Engineer: The target is putative armadillo repeat-containing protein 7 from neodiprion lecontei, possibly one domain of it. Its sequence: MFTRKDQLLKRTPKDGIDRKVYLKLLHDEFYESKSLNAKEQVLANLANFAYDPVNYEFIREIGIIDLFLENLQGNNSTIAKYSLGGICNLCLDPENREYIIYNEGIERVMKYLNSSNVEVIADAMTTLQFLITHETRDIICNTDTINKLLHIQKSEDPRLKNLATIFLDDYFQREQVEICKSIYGHFTVTE
The starting binder is a 65-residue minibinder, and it serves as the first template: SYERDLEFVLSNPGFVRDFIRERWRLEFRIQFGSDYDDEIEELMEETVEETFDAIVERLEELAAQ

The two are predicted to dock like this:
């Protein structure tokens, strides 16, 4: 979810309904609905509201971050995709970031670097970069992460290739990356 | 309310700009890859300011309704 202009224009306030009340209704509908399609649509809507920092106090108070984090453990790839998209949208905010880290968000997101879905991989890499702080650097920026990024860097999808390259260039030294290429068989012999 | 949203943005302009900038910077770096240079970064910064101004203008419009 990288297109900011159209995301900022996707607010959906109902006439006569307060924004916090509307977000609470969506949150409760997720738990109450028995339809997977309805859950998916509600989650997509909640992830879109997570784009706008004017909503972040409401999102924290209602427990929408918890809803997203809970659903990073499910087997349904669409539910996980929208939940990760929501976390990705929220995690630049320092208060949201701290909450996400405290509730094992790094560990939950890291698993999605192994996804087969291009959008999920992209959002996982973006989220992890935004979760890097002085305190989390060693947890995120380790040899396991280098190996996963080197694998993603081989993707034919130019967005994934560029994201992995950015992540490697910004947060790892060239020598660390070359050692991992040598040890873990990420050989590009002719590079 | 839209008046509340407008107050948030105008009271926290540095935070809102930084939020917009970090998202646009990543998007421009993804789009341009190794072609991202100082000229593209300047275009990105212009886009951040345009986005901020558009948000304020849209909120002013909505709050007047």
């Amino acid at each position: 979810m990288f297109t900011r202009k159209d995301q900022l224009l996707k607010r959906t306030p109902k006439d006569g309904i307060d924004r916090k009340v509307y977000l609470k209704l969506l949150h409760d509908e997720f738990y109450e609905s028995k339809s997977l399609n309805a859950k998916e649509q509600v989650l997509a809507n909640l992830a879109n509201f997570a784009y706008d920092p004017v909503n972040y106090e409401f999102i924290r108070e209602i427990g929408i971050i918890d809803l997203f984090l809970e659903n990073l453990q499910g087997n349904n790839s669409t539910i996980a995709k929208y939940s990760l998209g929501g976390i990705c949208n929220l995690c630049l905010d320092p208060e949201n970031r701290e909450y996400i880290i405290y509730n094992e968000g790094i560990e939950r997101v890291m698993k999605y670097l192994n996804s087969s879905n291009v959008e999920v991989i992209a959002d996982a890499m973006t989220t992890l970069q935004f979760l890097i702080t002085h305190e989390t650097r060693d947890i995120i920026c380790n040899t396991d992460t280098i190996n996963k990024l080197l694998h993603i860097q081989k993707s034919e999808d130019p967005r994934l290739k560029n994201l992995a390259t950015i992540f490697l260039d910004d947060y790892f030294q060239r020598e660390q990356v070359e050692i991992c290429k040598s040890i873990y068989g990420h050989f590009t012999v002719t590079e | 309310s839209y008046e509340r949203d407008l107050e948030f943005v105008l009271s926290n302009p540095g935070f809102v700009r930084d939020f917009i900038r970090e998202r646009w910077r990543l998007e421009f770096r993804i789009q341009f890859g190794s072609d991202y240079d100082d000229e593209i970064e300047e275009l990105m910064e212009e886009t951040v300011e345009e986005t901020f101004d558009a948000i304020v203008e849209r909120l002013e419009e909505l709050a007047a309704q």
What does the site look like?

Analyst: It is a mostly helical surface with a few loops. Target residues P53, V54, Y56 and F58 offer a greasy patch near one end, and L163 and I166 offer another near the other. Charged residues lie among them: R19, R97, R159 and D170. Binder helices 1 and 2 make most of the contacts, and helix 3 adds a few. Everything said here about structure and binding comes from a prediction model scoring its own modelled interfaces, not from experiment.

Engineer: The first mutant is E22K/R58E. One edit puts a positive charge on helix 2, the other a negative charge on helix 3. How does it fare?

Analyst: It is favored by the calculation and becomes the template. K22 still packs on target L92, as E22 did, but now has a like charge, R97, nearby. R58 had no steady contact, whereas E58 rests on target K5 and L9. An acid beside a lysine is a plausible source of the gain, though the pair was not separated. R23 loses a hydrogen bond to the backbone of target N89.

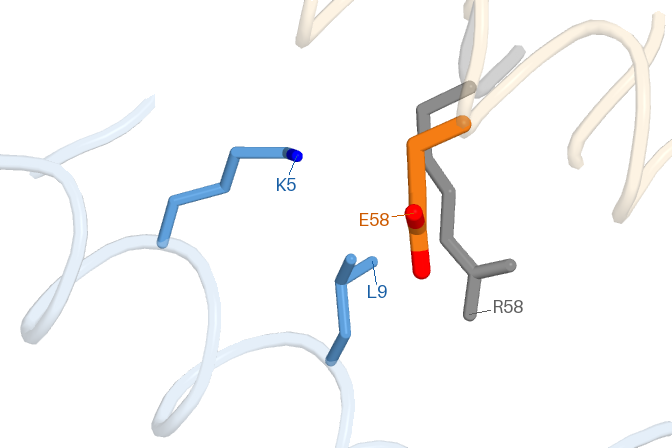
Close-up of R58E with target residues K5 and L9; the old side chain is gray, the new one orange and the target blue. Throughout, dashed lines are the polar contacts of just the one model drawn; some don't hold up in repeat predictions, and the text doesn't count them.

Engineer: Next is Y2R/E58W, which puts a charge near the start of helix 1 and a large aromatic on helix 3.

Analyst: That mutant is strongly disfavored by the calculation, so the template stays. Y2 had only light contact with target T12, P13 and R19, and R2 merely brushes D15. W58 finds no steady partner where E58 had K5 and L9. The binder also shifts, and losing the acid near K5 may contribute, but these contacts alone hardly account for so large a drop.

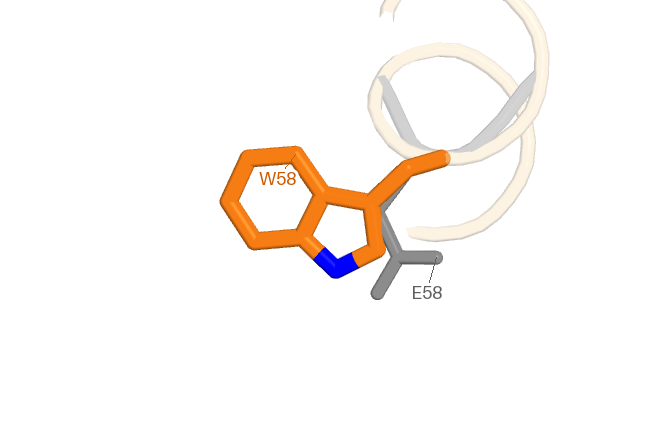
Close-up of E58W, with the old binder laid onto the new pose; no target residue is close enough to be drawn.

Engineer: R23G is a single edit in the middle of helix 2. What happens when that side chain is removed?

Analyst: The calculation strongly disfavors it, and R23 is kept. The arginine packs on target Y51 and hydrogen-bonds to N89. Glycine has no side chain to do either, which probably explains much of the loss. The mutant is modelled in a different pose, with G23 just grazing target F187.

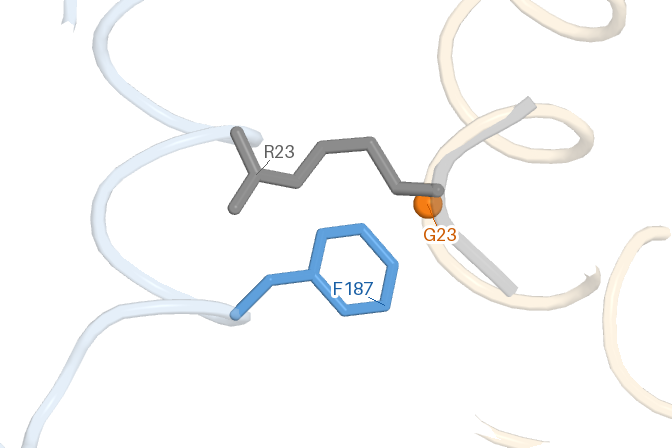
Close-up of R23G, with the old binder laid onto the new pose, and target residue F187.

Engineer: G14E/T51E adds two acids, one on helix 2 and one on helix 3. Where does that land?

Analyst: It is favored by the calculation, and both edits are carried forward. The direct contacts say little about why: position 14 has no steady contact before or after, while T51 grazes target M1 and E51 grazes target Y51. Elsewhere, F19 now packs on target D93, R23 regains its hydrogen bond to the backbone of N89, and K22 is no longer crowded by R97. Which edit matters is unknown.

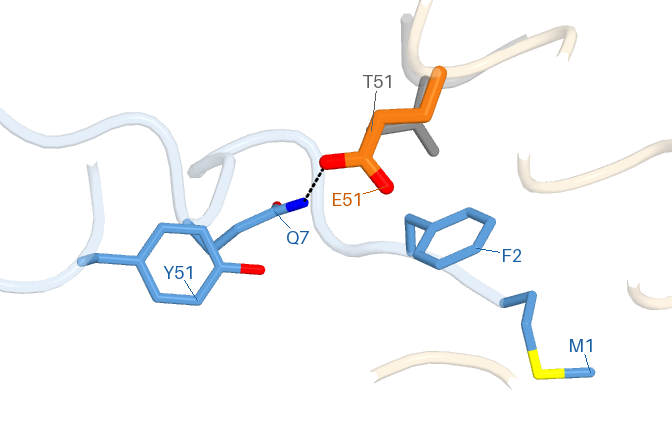
Close-up of T51E with target residues M1, F2, Q7 and Y51.

Engineer: D5L/E51T swaps an acid on helix 1 for a greasy residue and returns position 51 to threonine.

Analyst: The mutant is strongly disfavored by the calculation, with no trustworthy placement of the binder, so the template holds. D5 forms a salt bridge with target R19 and packs on V54. Leucine has no charge to offer R19, a likely part of the problem, although E51T came along with it.

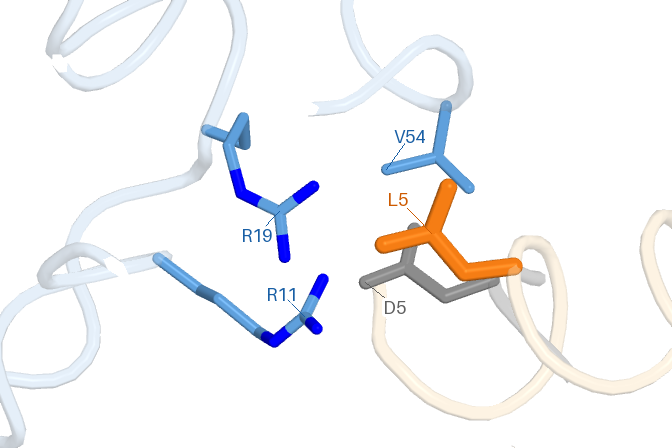
Close-up of D5L, with the variant laid onto the earlier design's pose, and target residues R11, R19 and V54.

Engineer: And R29Y, alone on helix 2, trading a charge for an aromatic ring?

Analyst: Strongly disfavored by the calculation; R29 remains. That arginine packs on target I166 and forms a salt bridge with D170. Tyrosine is neutral and cannot replace the salt bridge. In the model the binder settles in another pose, where Y29 has no steady contact.

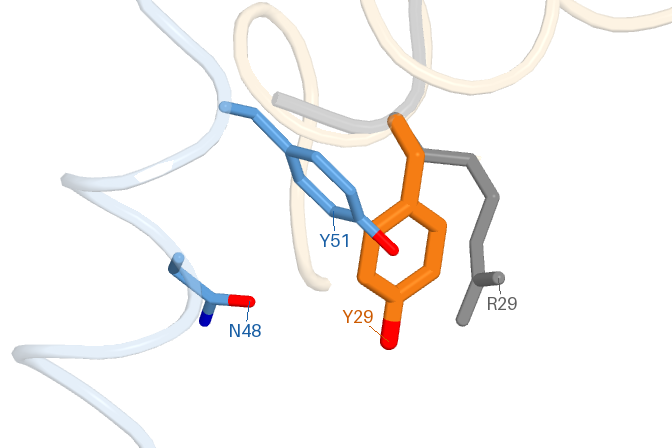
Close-up of R29Y, with the old binder laid onto the new pose, and target residues N48 and Y51.

Engineer: I30V/Q31E is milder: one methylene trimmed from a greasy residue, and a charge added next door on helix 2.

Analyst: The calculation is indifferent, neither favoring nor disfavoring it, and the template is unchanged. V30 keeps what I30 had: packing on target R159 and L163, and a hydrogen bond from its own backbone to N162. Position 31 has no steady contact either way. R4 loses a hydrogen bond to the backbone of target V54, apparently at little cost. Valine is still greasy, which probably explains the tie.

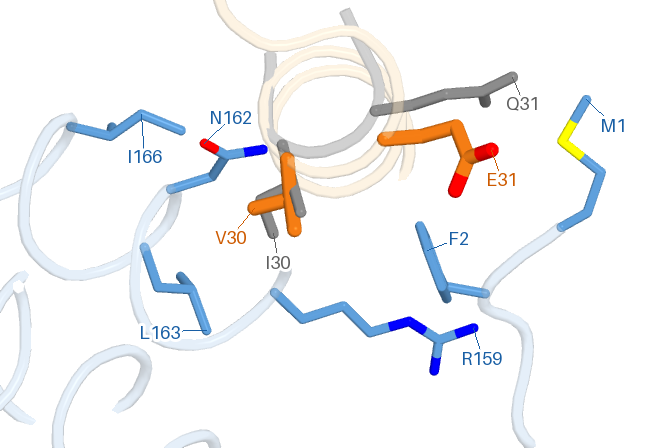
Close-up of I30V and Q31E with target residues M1, F2, R159, N162, L163 and I166.

Engineer: D5W/K22Y puts two aromatics in place of charged residues, on helices 1 and 2.

Analyst: This one is strongly disfavored by the calculation, and no reliable pose emerges. The template keeps D5, with its salt bridge to target R19, and K22, which packs on L92. Tryptophan, like leucine before it, cannot pair with R19's charge. That may be the main loss, but K22Y could share the blame.

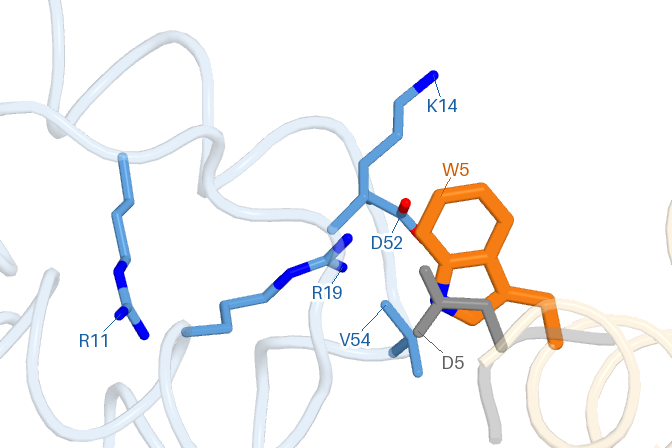
Close-up of D5W with target residues R11, K14, R19, D52 and V54.

Engineer: What about R4F/R23L, two arginines turned greasy?

Analyst: The calculation disfavors it strongly, again without a dependable pose, and neither edit is kept. R4 packs on target F58 and hydrogen-bonds to the backbone of V54, though it sits near the like charge of R19. R23 packs on Y51 and L92 and hydrogen-bonds to the backbone of Y51 and N89. Leucine cannot make those hydrogen bonds, a likely factor, but R4F is not tested separately.

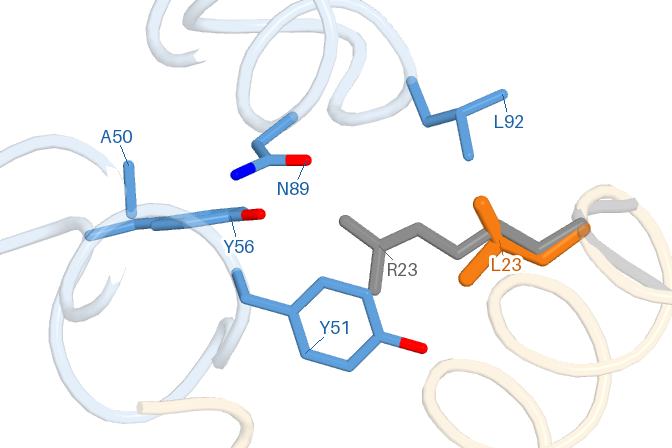
Close-up of R23L, with the variant laid onto the earlier design's pose, and target residues A50, Y51, Y56, N89 and L92.

Engineer: R23I/E27K makes position 23 greasy again and reverses a charge one turn along helix 2.

Analyst: It too is strongly disfavored by the calculation, with no convincing pose, so the template stands. Isoleucine, like leucine, lacks the polar group needed to bond with target Y51 and N89. E27 forms a salt bridge with R159, which a lysine would be expected to repel. Either edit could be at fault.

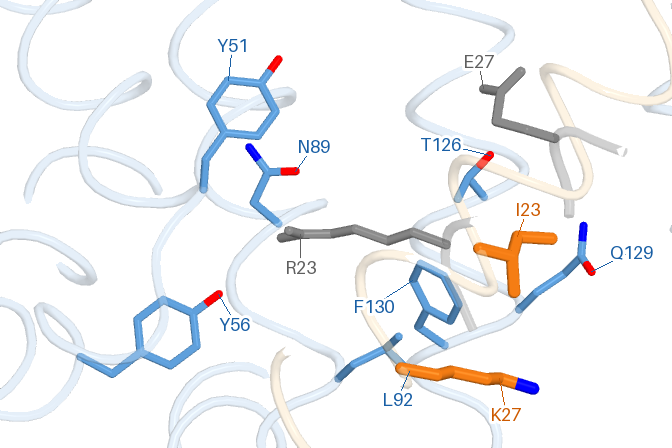
Close-up of R23I and E27K with target residues Y51, Y56, N89, L92, T126, Q129 and F130.

Engineer: F19V is a single edit that shrinks a greasy side chain on helix 2.

Analyst: It is favored by the calculation, and V19 joins the template. F19 packs on target P53, Y56, L92 and D93; V19 keeps only L92. Neighbors take up some of the slack: F15 now packs on Y56 and D93, and K22 on F130, while L26 gives up F130. The smaller residue may simply leave room for F15.

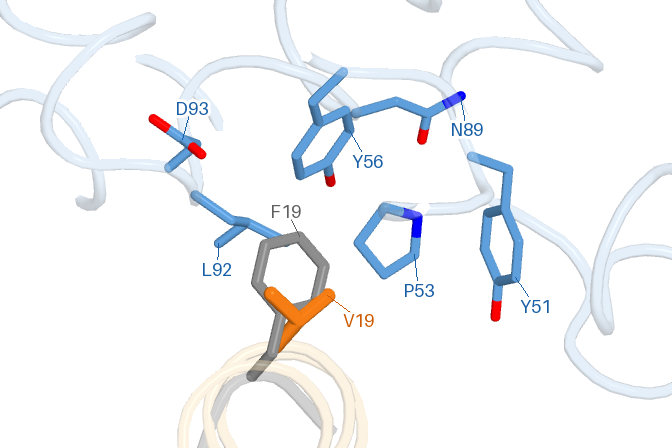
Close-up of F19V with target residues Y51, P53, Y56, N89, L92 and D93.

Engineer: R29H/Q65E returns to position 29 and adds an acid at the binder's last residue.

Analyst: The mutant is strongly disfavored by the calculation, and its pose can't be trusted; the template is untouched. Histidine is shorter than arginine and often uncharged, so it is probably a poor substitute at the salt bridge with target D170. Q65 has no steady contact to lose.

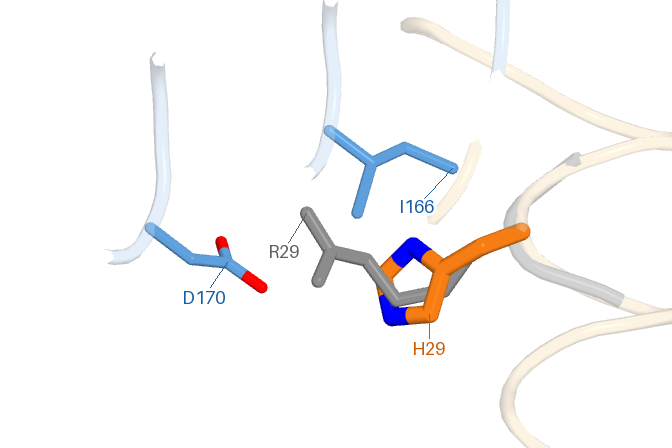
Close-up of R29H, with the variant laid onto the earlier design's pose, and target residues I166 and D170.

Engineer: R29L, on its own, keeps length and grease but drops the charge.

Analyst: Once more the calculation strongly disfavors the change, and no firm pose results. R29 stays. Leucine could in principle still pack on target I166, but it cannot pair with D170, which points to the charge as the likely need.

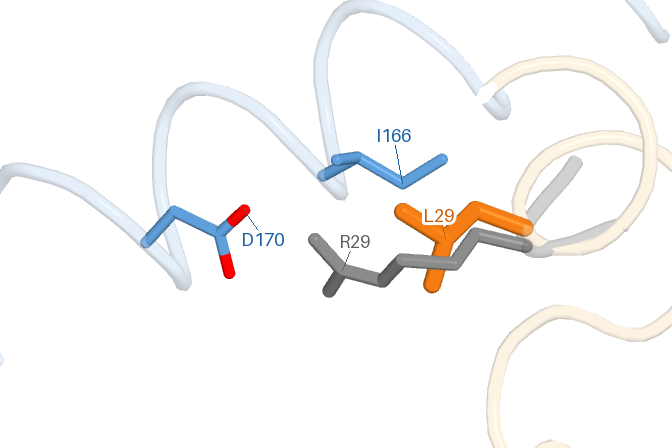
Close-up of R29L, with the variant laid onto the earlier design's pose, and target residues I166 and D170.

Engineer: I30D puts an acid where a greasy residue sits.

Analyst: It is strongly disfavored by the calculation, with no believable pose, and I30 is retained. I30 packs on target R159 and L163. Aspartate might suit R159, but a charged group against L163 is a poor match, and that probably outweighs it. Valine, by contrast, was tolerated here.

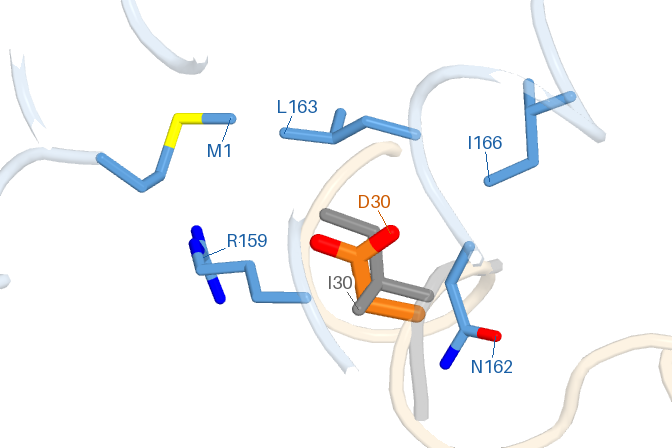
Close-up of I30D, with the variant laid onto the earlier design's pose, and target residues M1, R159, N162, L163 and I166.

Engineer: E27T/R29H changes both charged residues on that stretch of helix 2.

Analyst: Strongly disfavored by the calculation, also without a settled pose, so neither is adopted. The template has E27 paired with target R159 and R29 with D170. Threonine is neutral and histidine a weak stand-in, so both salt bridges are probably compromised. The shares can't be divided.

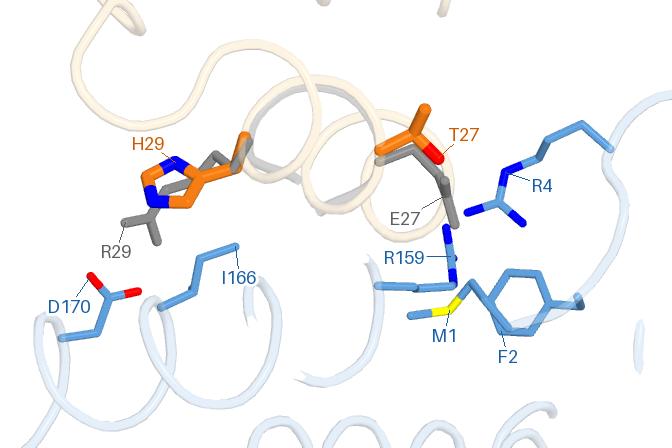
Close-up of E27T and R29H, with the variant laid onto the earlier design's pose, and target residues M1, F2, R4, R159, I166 and D170.

Engineer: R29L/E58I pairs the leucine with a greasy residue on helix 3.

Analyst: It is disfavored by the calculation, though less severely than R29L alone, and the template is kept. L29 still packs on target I166 but loses D170. The pose shifts, and the binder's R25 forms a salt bridge with D170 instead, which may soften the loss. I58 packs on target R4, K5 and L8, where E58 had no steady contact in this template. Those gains don't make up the difference.

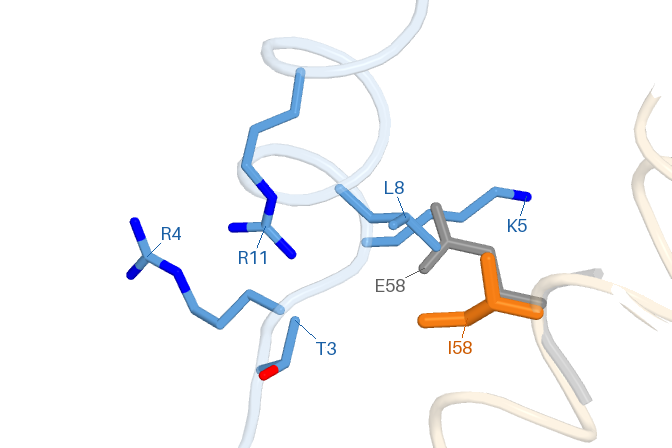
Close-up of E58I with target residues T3, R4, K5, L8 and R11.

Engineer: Which design finishes on top?

Analyst: The template carrying E22K/R58E/G14E/T51E/F19V, which is strongly favored by the calculation over the starting binder: SYERDLEFVLSNPEFVRDVIRKRWRLEFRIQFGSDYDDEIEELMEETVEEEFDAIVEELEELAAQ

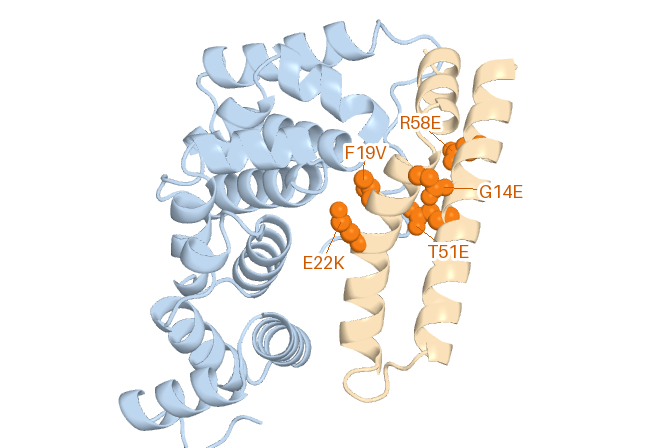
The whole final complex, with the target pale blue, the binder pale orange, and the side chains that differ from the start as orange spheres.

Engineer: So what does this target want from a binder?

Analyst: The predictions favor a helix 2 that mixes charge and grease in fixed places. Position 29 wants arginine, for target D170 and I166: tyrosine and leucine each fail alone, and histidine fails in both pairs. Position 23 also wants arginine, to reach Y51, L92 and the backbone of N89. Glycine alone is enough to spoil it, and the greasy swaps fail in company. Position 30 wants a greasy residue against L163; valine passes, aspartate does not.

Acids at 5 and 27, facing R19 and R159, look important, but they were only ever changed alongside other edits. R4 carries the same doubt. At 19, a small greasy residue is preferred to phenylalanine, with F15 covering the patch around P53 and Y56. The charges at 14, 22, 51 and 58 arrived in favored pairs, so their separate worth is open.

What the predictions advise against is replacing a paired charge with a neutral side chain, or burying a charge against the greasy patch at L163.